User: The target is a cupin from Alphaproteobacteria, possibly a single domain of the full protein. The site combines a stretch near its N-terminus with a helix, strand and loop near its C-terminus.

Target sequence: MTAEDIIAALALQPHPEGGWYRETFNSRPDGETRGAMTAIYFLLKKGETSHWHRVTDADEVWSWIAGGALAFSRVPPLQDEDDKPEVEQLTIGMNLAAGEVPQLTVNAGHWQTASARDDFVLVTCVTSPGFIFDSFELAPQDFQPGFIF

Starting 65-residue minibinder: GESVYEALLNLDGSEDQLFWMFYVYLQREYYEEHPGLFTKETKAEFKRLVSERWDEFMEEYRANQ

In silico complex, binder last:
Amino acid sequence: MTAEDIIAALALQPHPEGGWYRETFNSRPDGETRGAMTAIYFLLKKGETSHWHRVTDADEVWSWIAGGALAFSRVPPLQDEDDKPEVEQLTIGMNLAAGEVPQLTVNAGHWQTASARDDFVLVTCVTSPGFIFDSFELAPQDFQPGFIF
Amino acid sequence: GESVYEALLNLDGSEDQLFWMFYVYLQREYYEEHPGLFTKETKAEFKRLVSERWDEFMEEYRANQ
């Protein structure tokens, strides 16, 4: 099954910071601004990147479903302006002997980026509390891990 | 810039998808004039800008139907 087959079958749409997604669950009651949880399918084609971004007030779980390994980086928020945060690099995938993990969590406020280098990657992303646009922050174009400004 | 804005005016999608794309477009535009990460103050300013620009955008979007 190709990435294009999955995009069509799951009715995925382009994501603004890269890749393809569809929200499959949102527990938000009618008339409320936020629910307890949201879930999406998220796919990166070979060579695609989910650009540096964060969800400022919600934790997120990434869970591998299919495809290749996903190169993942995360950076905690700065403790102070003089800190140079270390970029944590992980691989989401099923080669457990090589240290890949099928699931990981990104804490609220931590910066994250993901790249599918050798094959497409399909994951689920679950956010709690549920995702809202006010919590989304794309990094500036010149964002460098360990920056102060 | 303007080419991304024109693409948004022609986007065929739900209002939620349109808002998400518009929100990210404005966030990129904001960084061009305000270098660096959001502070509490610039985030509040950005939220006000989104509200104002979204209303203007939607008037134009509906007229473009």
């Amino acid at each position: 099954m190709t990435a294009e087959d999955i995009i069509a079958a799951l009715a995925l749409q382009p994501h603004p910071e890269g890749g393809w997604y569809r929200e499959t669950f949102n527990s938000r009651p009618d008339g409320e601004t936020r629910g307890a949880m949201t879930a999406i399918y998220f796919l990166l084609k070979k060579g695609e990147t989910s650009h540096w971004h964060r969800v400022t007030d919600a934790d997120e779980v990434w869970s591998w479903i299919a495809g290749g390994a996903l190169a993942f980086s995360r950076v905690p928020p700065l403790q102070d302006e003089d800190d140079k945060p270390e970029v944590e690099q992980l691989t989401i995938g099923m080669n457990l002997a090589a240290g890949e993990v099928p699931q990981l969590t990104v804490n609220a406020g931590h910066w994250q980026t993901a790249s599918a280098r050798d094959d497409f990657v399909l994951v689920t992303c679950v956010t709690s509390p549920g995702f809202i646009f006010d919590s989304f922050e794309l990094a500036p174009q010149d964002f460098q891990p360990g920056f102060i400004f | 810039g303007e080419s991304v804005y024109e693409a948004l005016l022609n986007l065929d999608g739900s209002e939620d998808q349109l808002f998400w794309m518009f929100y990210v477009y404005l966030q990129r535009e904001y960084y061009e004039e305000h270098p660096g990460l959001f502070t509490k103050e610039t985030k509040a300013e950005f939220k006000r800008l989104v509200s104002e620009r979204w209303d203007e955008f939607m008037e134009e979007y509906r007229a473009n139907q």

What are the comparisons based on?

Expert: Every structure and outcome here comes from computation, and no affinity is measured. Each design adds a mutation to the running best and replaces it only if predicted to be better.

User: Binder M21, in helix 2, rests against target P16. Tell me whether the M21->I variant gains or loses affinity.

Expert: Neither; predicted affinity is about the same, so the starting design remains the running best. Isoleucine only grazes target P16, while binder W20 picks up contact with target Y21. Methionine's packing seems to contribute little.

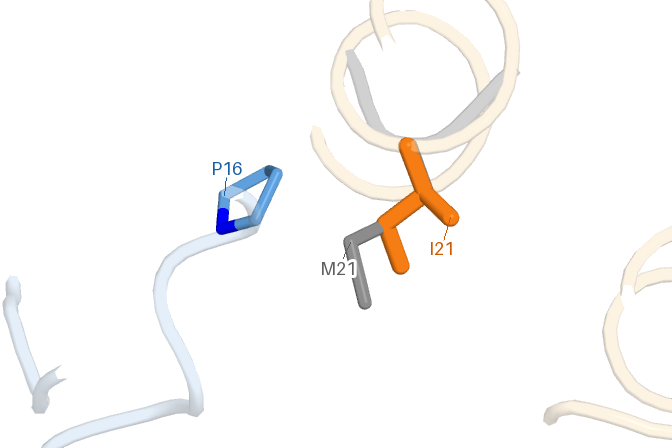
M21->I beside target P16, with the old side chain gray, the new one orange and the target blue. Here and below, any dashes link polar atoms that lie close in one sampled model; the text follows the consensus of the predictions, so the two can differ.

User: Binder W20, in helix 2, lies against target H15, P16, F131, F133 and F136. Does W20->G improve recognition of the target?

Expert: Yes, predicted recognition improves, and this becomes the running best. Glycine merely brushes target P16 and F133, and binder Q27 loses its hydrogen bond to the target F136 backbone. These losses don't explain the gain; perhaps removing bulk lets the helix sit more comfortably.

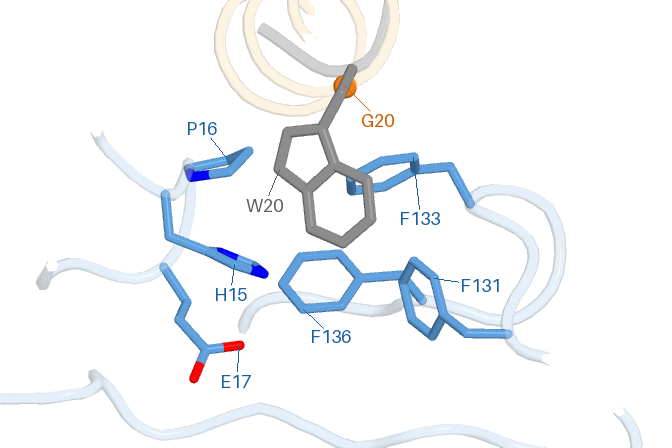
W20->G with target H15, P16, F131, F133 and F136.

User: Binder Q17, earlier in that helix, touches target Q13 and Y21. Is Q17->T harmful or helpful?

Expert: Neither, according to the prediction, so glutamine stays. Threonine still meets target Q13 but not Y21, suggesting that glutamine gains little from its longer reach.

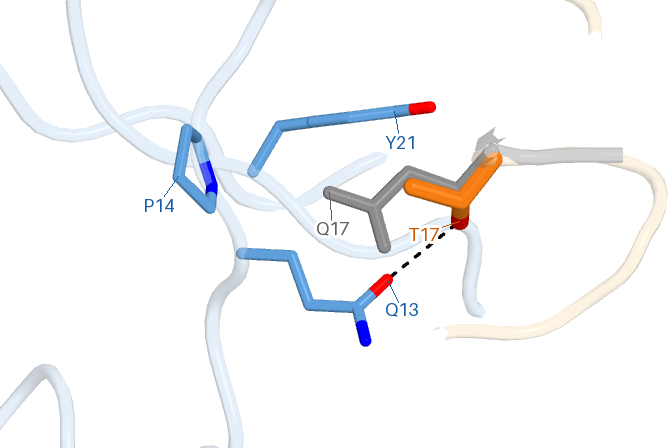
Q17->T with target Q13, P14 and Y21.

User: Binder G20 makes only glancing contact with target P16 and F133. Does the G20->I variant gain or lose affinity?

Expert: It loses predicted affinity, and glycine is kept. Isoleucine presses against both target residues, but its branched side chain probably crowds a spot where the helix needs to approach closely.

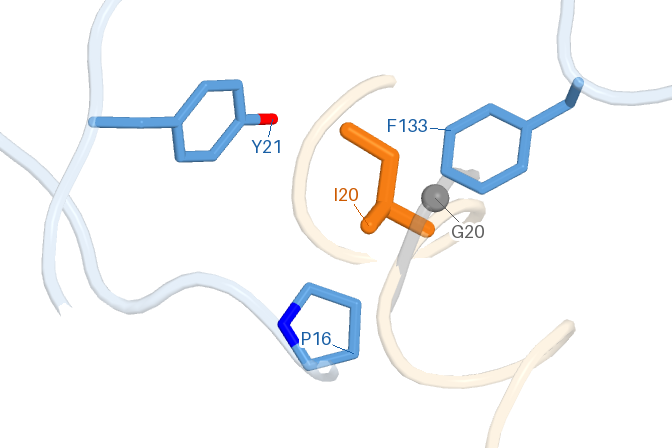
G20->I with target P16, Y21 and F133.

User: Binder P35 sits in a loop, with no lasting target contact. Does P35->G confer better recognition?

Expert: No, modelled recognition worsens, so proline stays. Glycine makes no lasting contact either, and a new salt bridge from binder K43 to target E137 doesn't explain the decline. Proline may stiffen the loop in a useful shape.

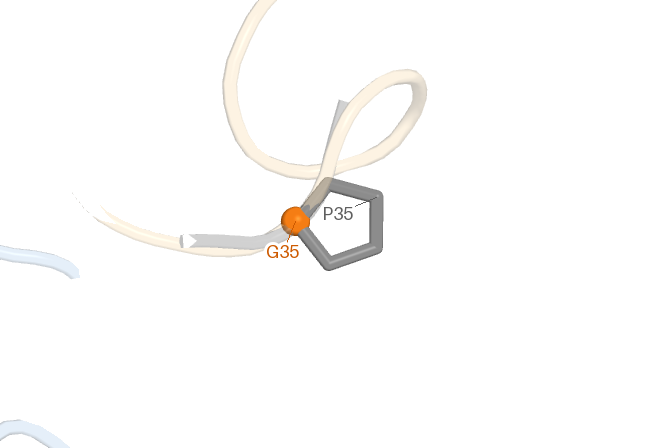
P35->G, with no target residue near enough to draw.

User: Binder F19, in helix 2, leans on target F133. Is F19->Y harmful or helpful?

Expert: Helpful, by the prediction, and Y19 joins the running best. The ring keeps its place on target F133, and the added hydroxyl hydrogen-bonds to target D134. Binder Y23 and R28 gain hydrogen bonds to the backbones of target D134 and P16, respectively, while binder K47 loses its salt bridge to D134. Tyrosine likely suits this pairing of aromatic and acidic neighbours.

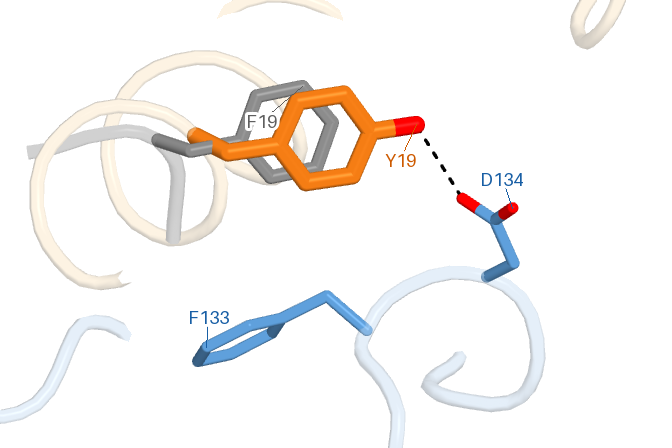
F19->Y with target F133 and D134.

User: Binder F38, in the loop after helix 2, lies along target E137. Tell me whether F38->I gains or loses affinity.

Expert: It loses a great deal of predicted affinity, so phenylalanine stays. Isoleucine contacts target P140 instead. Among other changes, binder Y31 lets go of target L138, and binder K43 comes near the similarly charged target R54. The flat ring may hold this end of the interface in position.

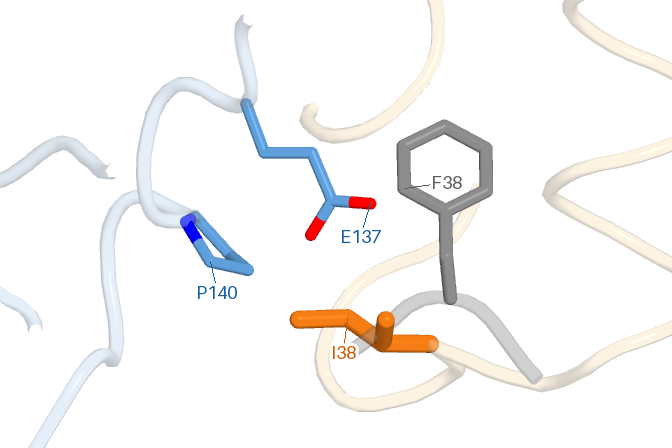
F38->I with target E137 and P140.

User: Binder Y31, late in helix 2, covers target L138, A139 and P140 and hydrogen-bonds to the L138 backbone. Does Y31->L improve recognition?

Expert: No; predicted recognition is essentially unaffected, and the running best stands. Leucine retains only the packing against target L138, while binder L37 gains contact with target L78. A nonpolar contact may be enough here.

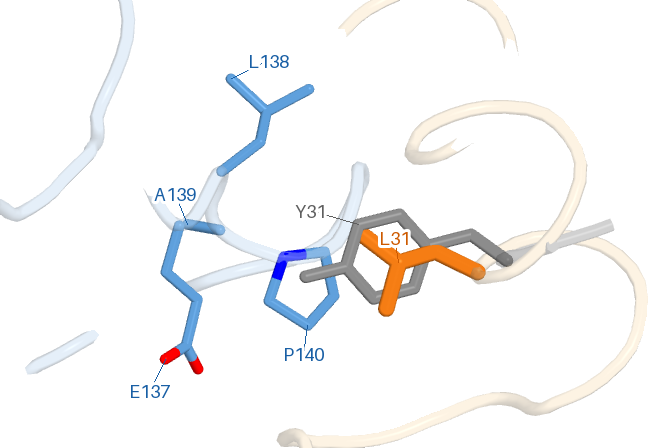
Y31->L with target E137, L138, A139 and P140.

User: Binder Q27, in helix 2, hydrogen-bonds to the backbone of target F136 and L138. Is Q27->F harmful or helpful?

Expert: Very harmful in the model, so glutamine stays. Phenylalanine lies against target L138, A139 and P140, the binder shifts, and its Y19 and Y23 lose their hydrogen bonds to target D134. The exposed strand backbone probably needs a polar partner, which an amide supplies and a phenyl ring cannot.

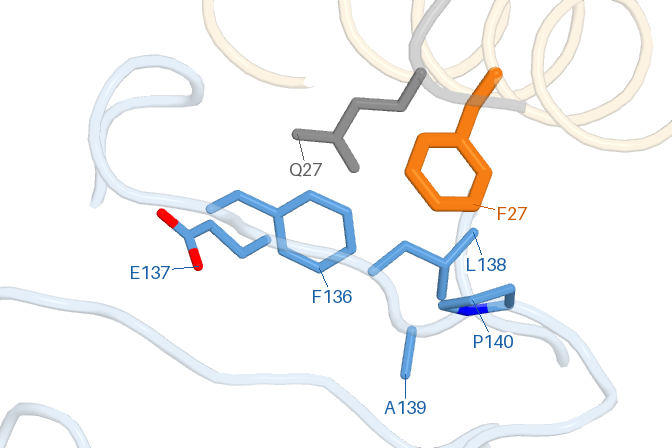
Q27->F with target F136 through P140.

User: Binder V24, in the same helix, nestles against target P16 and F136. Does the V24->S variant gain or lose affinity?

Expert: It is predicted to lose affinity, and valine is kept. Serine touches target P16 but not F136, and target L138 now packs against binder Q27 instead of binder R28. A small polar side chain likely covers this hydrophobic patch poorly.

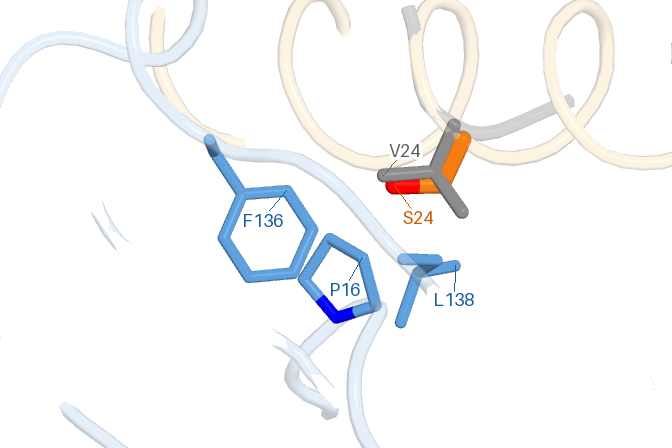
V24->S with target P16, F136 and L138.

User: Binder loop residue L37 sits against target W111, P140 and F143. Does L37->G confer improved recognition?

Expert: No, computed recognition worsens, so leucine stays. Glycine just skims target P140, and binder F38 loses contact with target E137. Leucine probably anchors the loop on this nonpolar cluster.

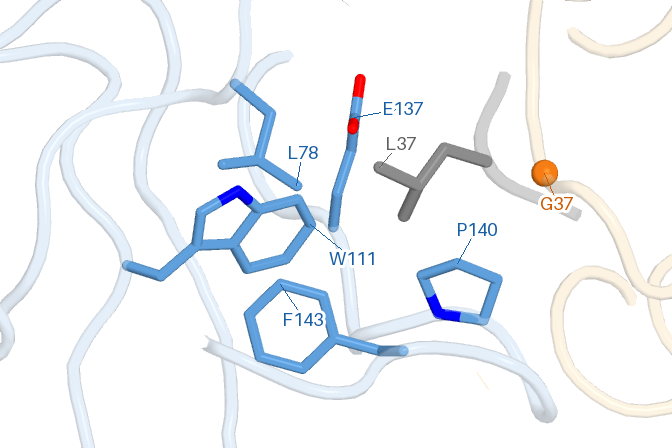
L37->G with target W111, E137, P140 and F143.

User: Binder M21 still rests on target P16. Is M21->Y harmful or helpful?

Expert: Neither, as predicted, so methionine remains. The tyrosine touches target P14 and P16 and hydrogen-bonds to the P14 backbone. The added contacts bring no clear benefit, suggesting a tolerant position.

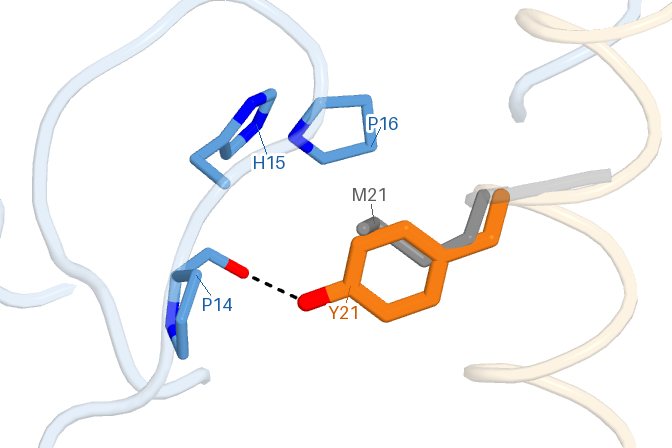
M21->Y with target P14, H15 and P16.

User: Binder Y23, in helix 2, contacts target F133 and D134 and hydrogen-bonds to the D134 backbone. Tell me whether Y23->R gains or loses affinity.

Expert: Predicted affinity falls sharply, and tyrosine is kept. Arginine bonds to the backbone of target F133 and F136, but the binder moves, and its Y19 loses both the packing on target F133 and the hydrogen bond to D134. A flexible, charged side chain seems a poor substitute for a ring against F133.

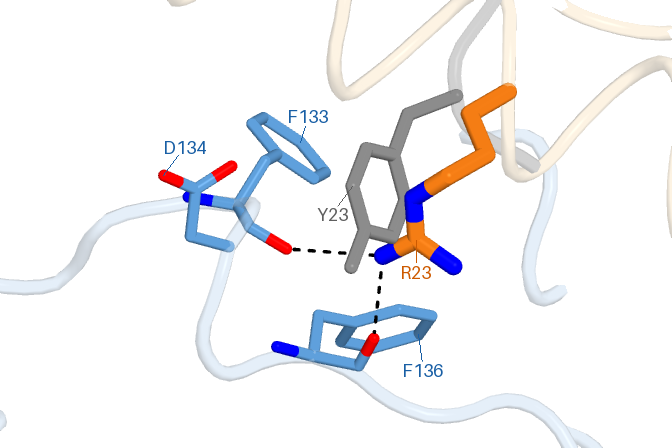
Y23->R with target F133, D134 and F136.

User: Binder Q17 now touches and hydrogen-bonds to target Q13. Does Q17->Y improve recognition?

Expert: Yes, modelled recognition improves, and Y17 enters the running best. Tyrosine spans target Q13 and Y21 and hydrogen-bonds to the target P14 backbone, while binder K47 gains a bond to the target D134 backbone. A broad ring with a polar tip likely fits this surface better than glutamine or threonine.

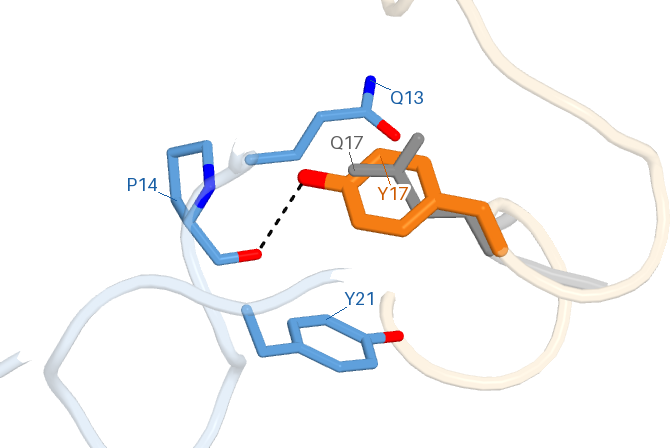
Q17->Y with target Q13, P14 and Y21.

User: Binder Y23 still lies against target F133 and D134, bonded to the latter's backbone. Is Y23->F harmful or helpful?

Expert: Neither, the prediction suggests, so the running best keeps tyrosine. Phenylalanine preserves the packing without the hydrogen bond. Taken with the arginine result, this points to the ring as the important part.

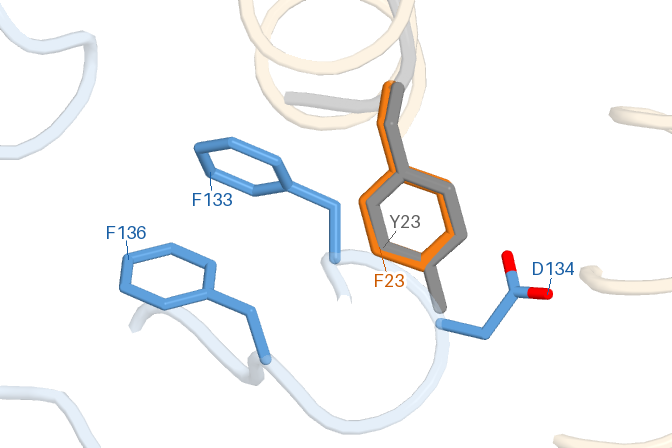
Y23->F with target F133, D134 and F136.

User: Binder R28, in helix 2, hydrogen-bonds to the target P16 backbone and leans on target L138. Does the R28->Y variant gain or lose affinity?

Expert: It loses computed affinity, so arginine stays. Tyrosine keeps the L138 contact but not the bond, and binder V24 and Y31 lose packing on target F133 and L138, respectively. Arginine's length and hydrogen-bond donors probably help it bridge the site.

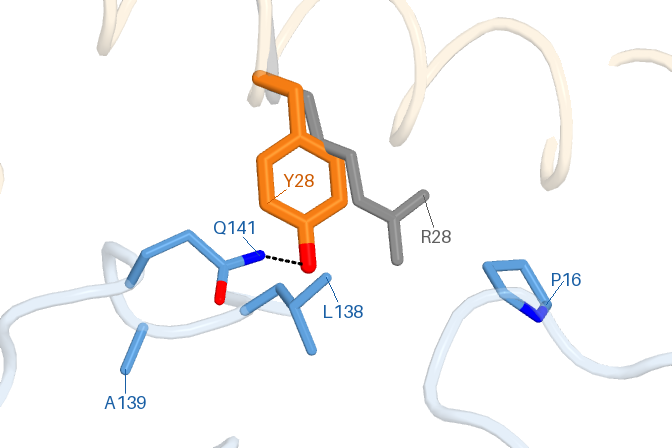
R28->Y with target P16, L138, A139 and Q141.

User: With binder R28 still linking target P16 and L138, does R28->F confer better recognition?

Expert: No, predicted recognition worsens, and arginine is retained. Phenylalanine touches target L138 but cannot hydrogen-bond to P16. Binder V24 loses target F133, and binder K47 its bond to target D134. Both rings give up the link to P16, which supports a role for it.

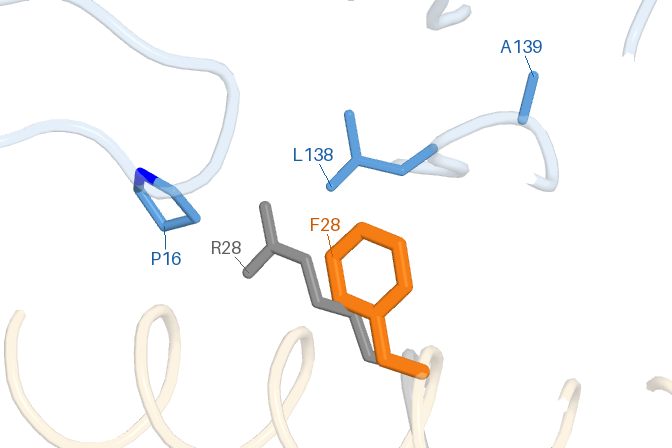
R28->F with target P16, L138 and A139.

User: Binder G20 still scarcely meets target P16 and F133. Is G20->N harmful or helpful?

Expert: Very harmful, by the prediction, so glycine stays. Asparagine hydrogen-bonds to target Y21 and touches target F133, but binder Y19 loses its packing on target F133 and D134. A side chain here may unseat the neighbouring ring.

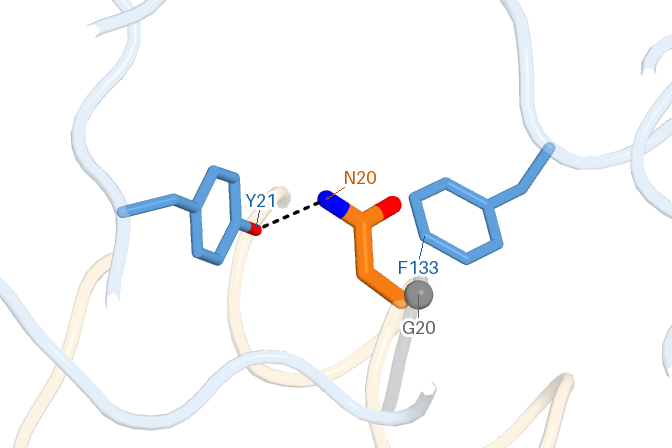
G20->N with target Y21 and F133.

User: Which design is best overall?

Expert: The one combining W20->G, F19->Y and Q17->Y. It is predicted to be far better than the start, and its interface is modelled with confidence.

Final sequence: GESVYEALLNLDGSEDYLYGMFYVYLQREYYEEHPGLFTKETKAEFKRLVSERWDEFMEEYRANQ

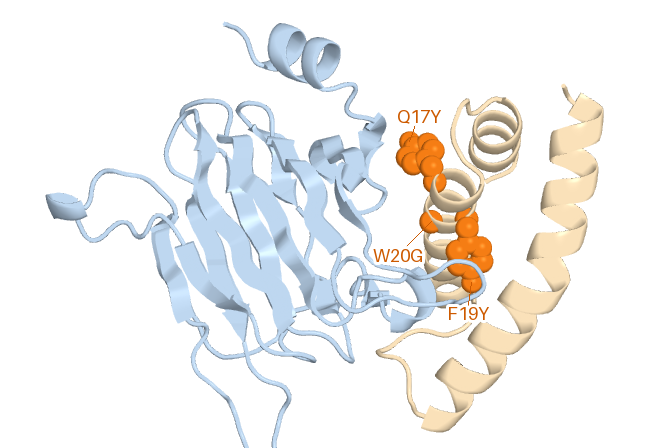
The final complex, with the target pale blue, the binder pale orange and the side chains that differ from the start as orange spheres.

User: What does this target want from a binder?

Expert: The predictions favor an interface carried by binder helix 2 and the following loop. On the helix, they prefer tyrosine at 17 for target Q13, P14 and Y21, tyrosine at 19 and an aromatic ring at 23 for target F133 and D134, and glycine at 20, apparently for clearance. They also favor nonpolar valine at 24 against target P16 and F136, with glutamine at 27 and arginine at 28 to hydrogen-bond to the target backbone. In the loop, they favor proline at 35, leucine at 37 against target W111, P140 and F143, and phenylalanine at 38 along target E137.

Binder positions 21 and 31 tolerate the replacements tried. The predictions argue against adding bulk at 20, placing rings at 27 or 28, putting arginine at 23, or trimming the side chains at 24, 35, 37 or 38.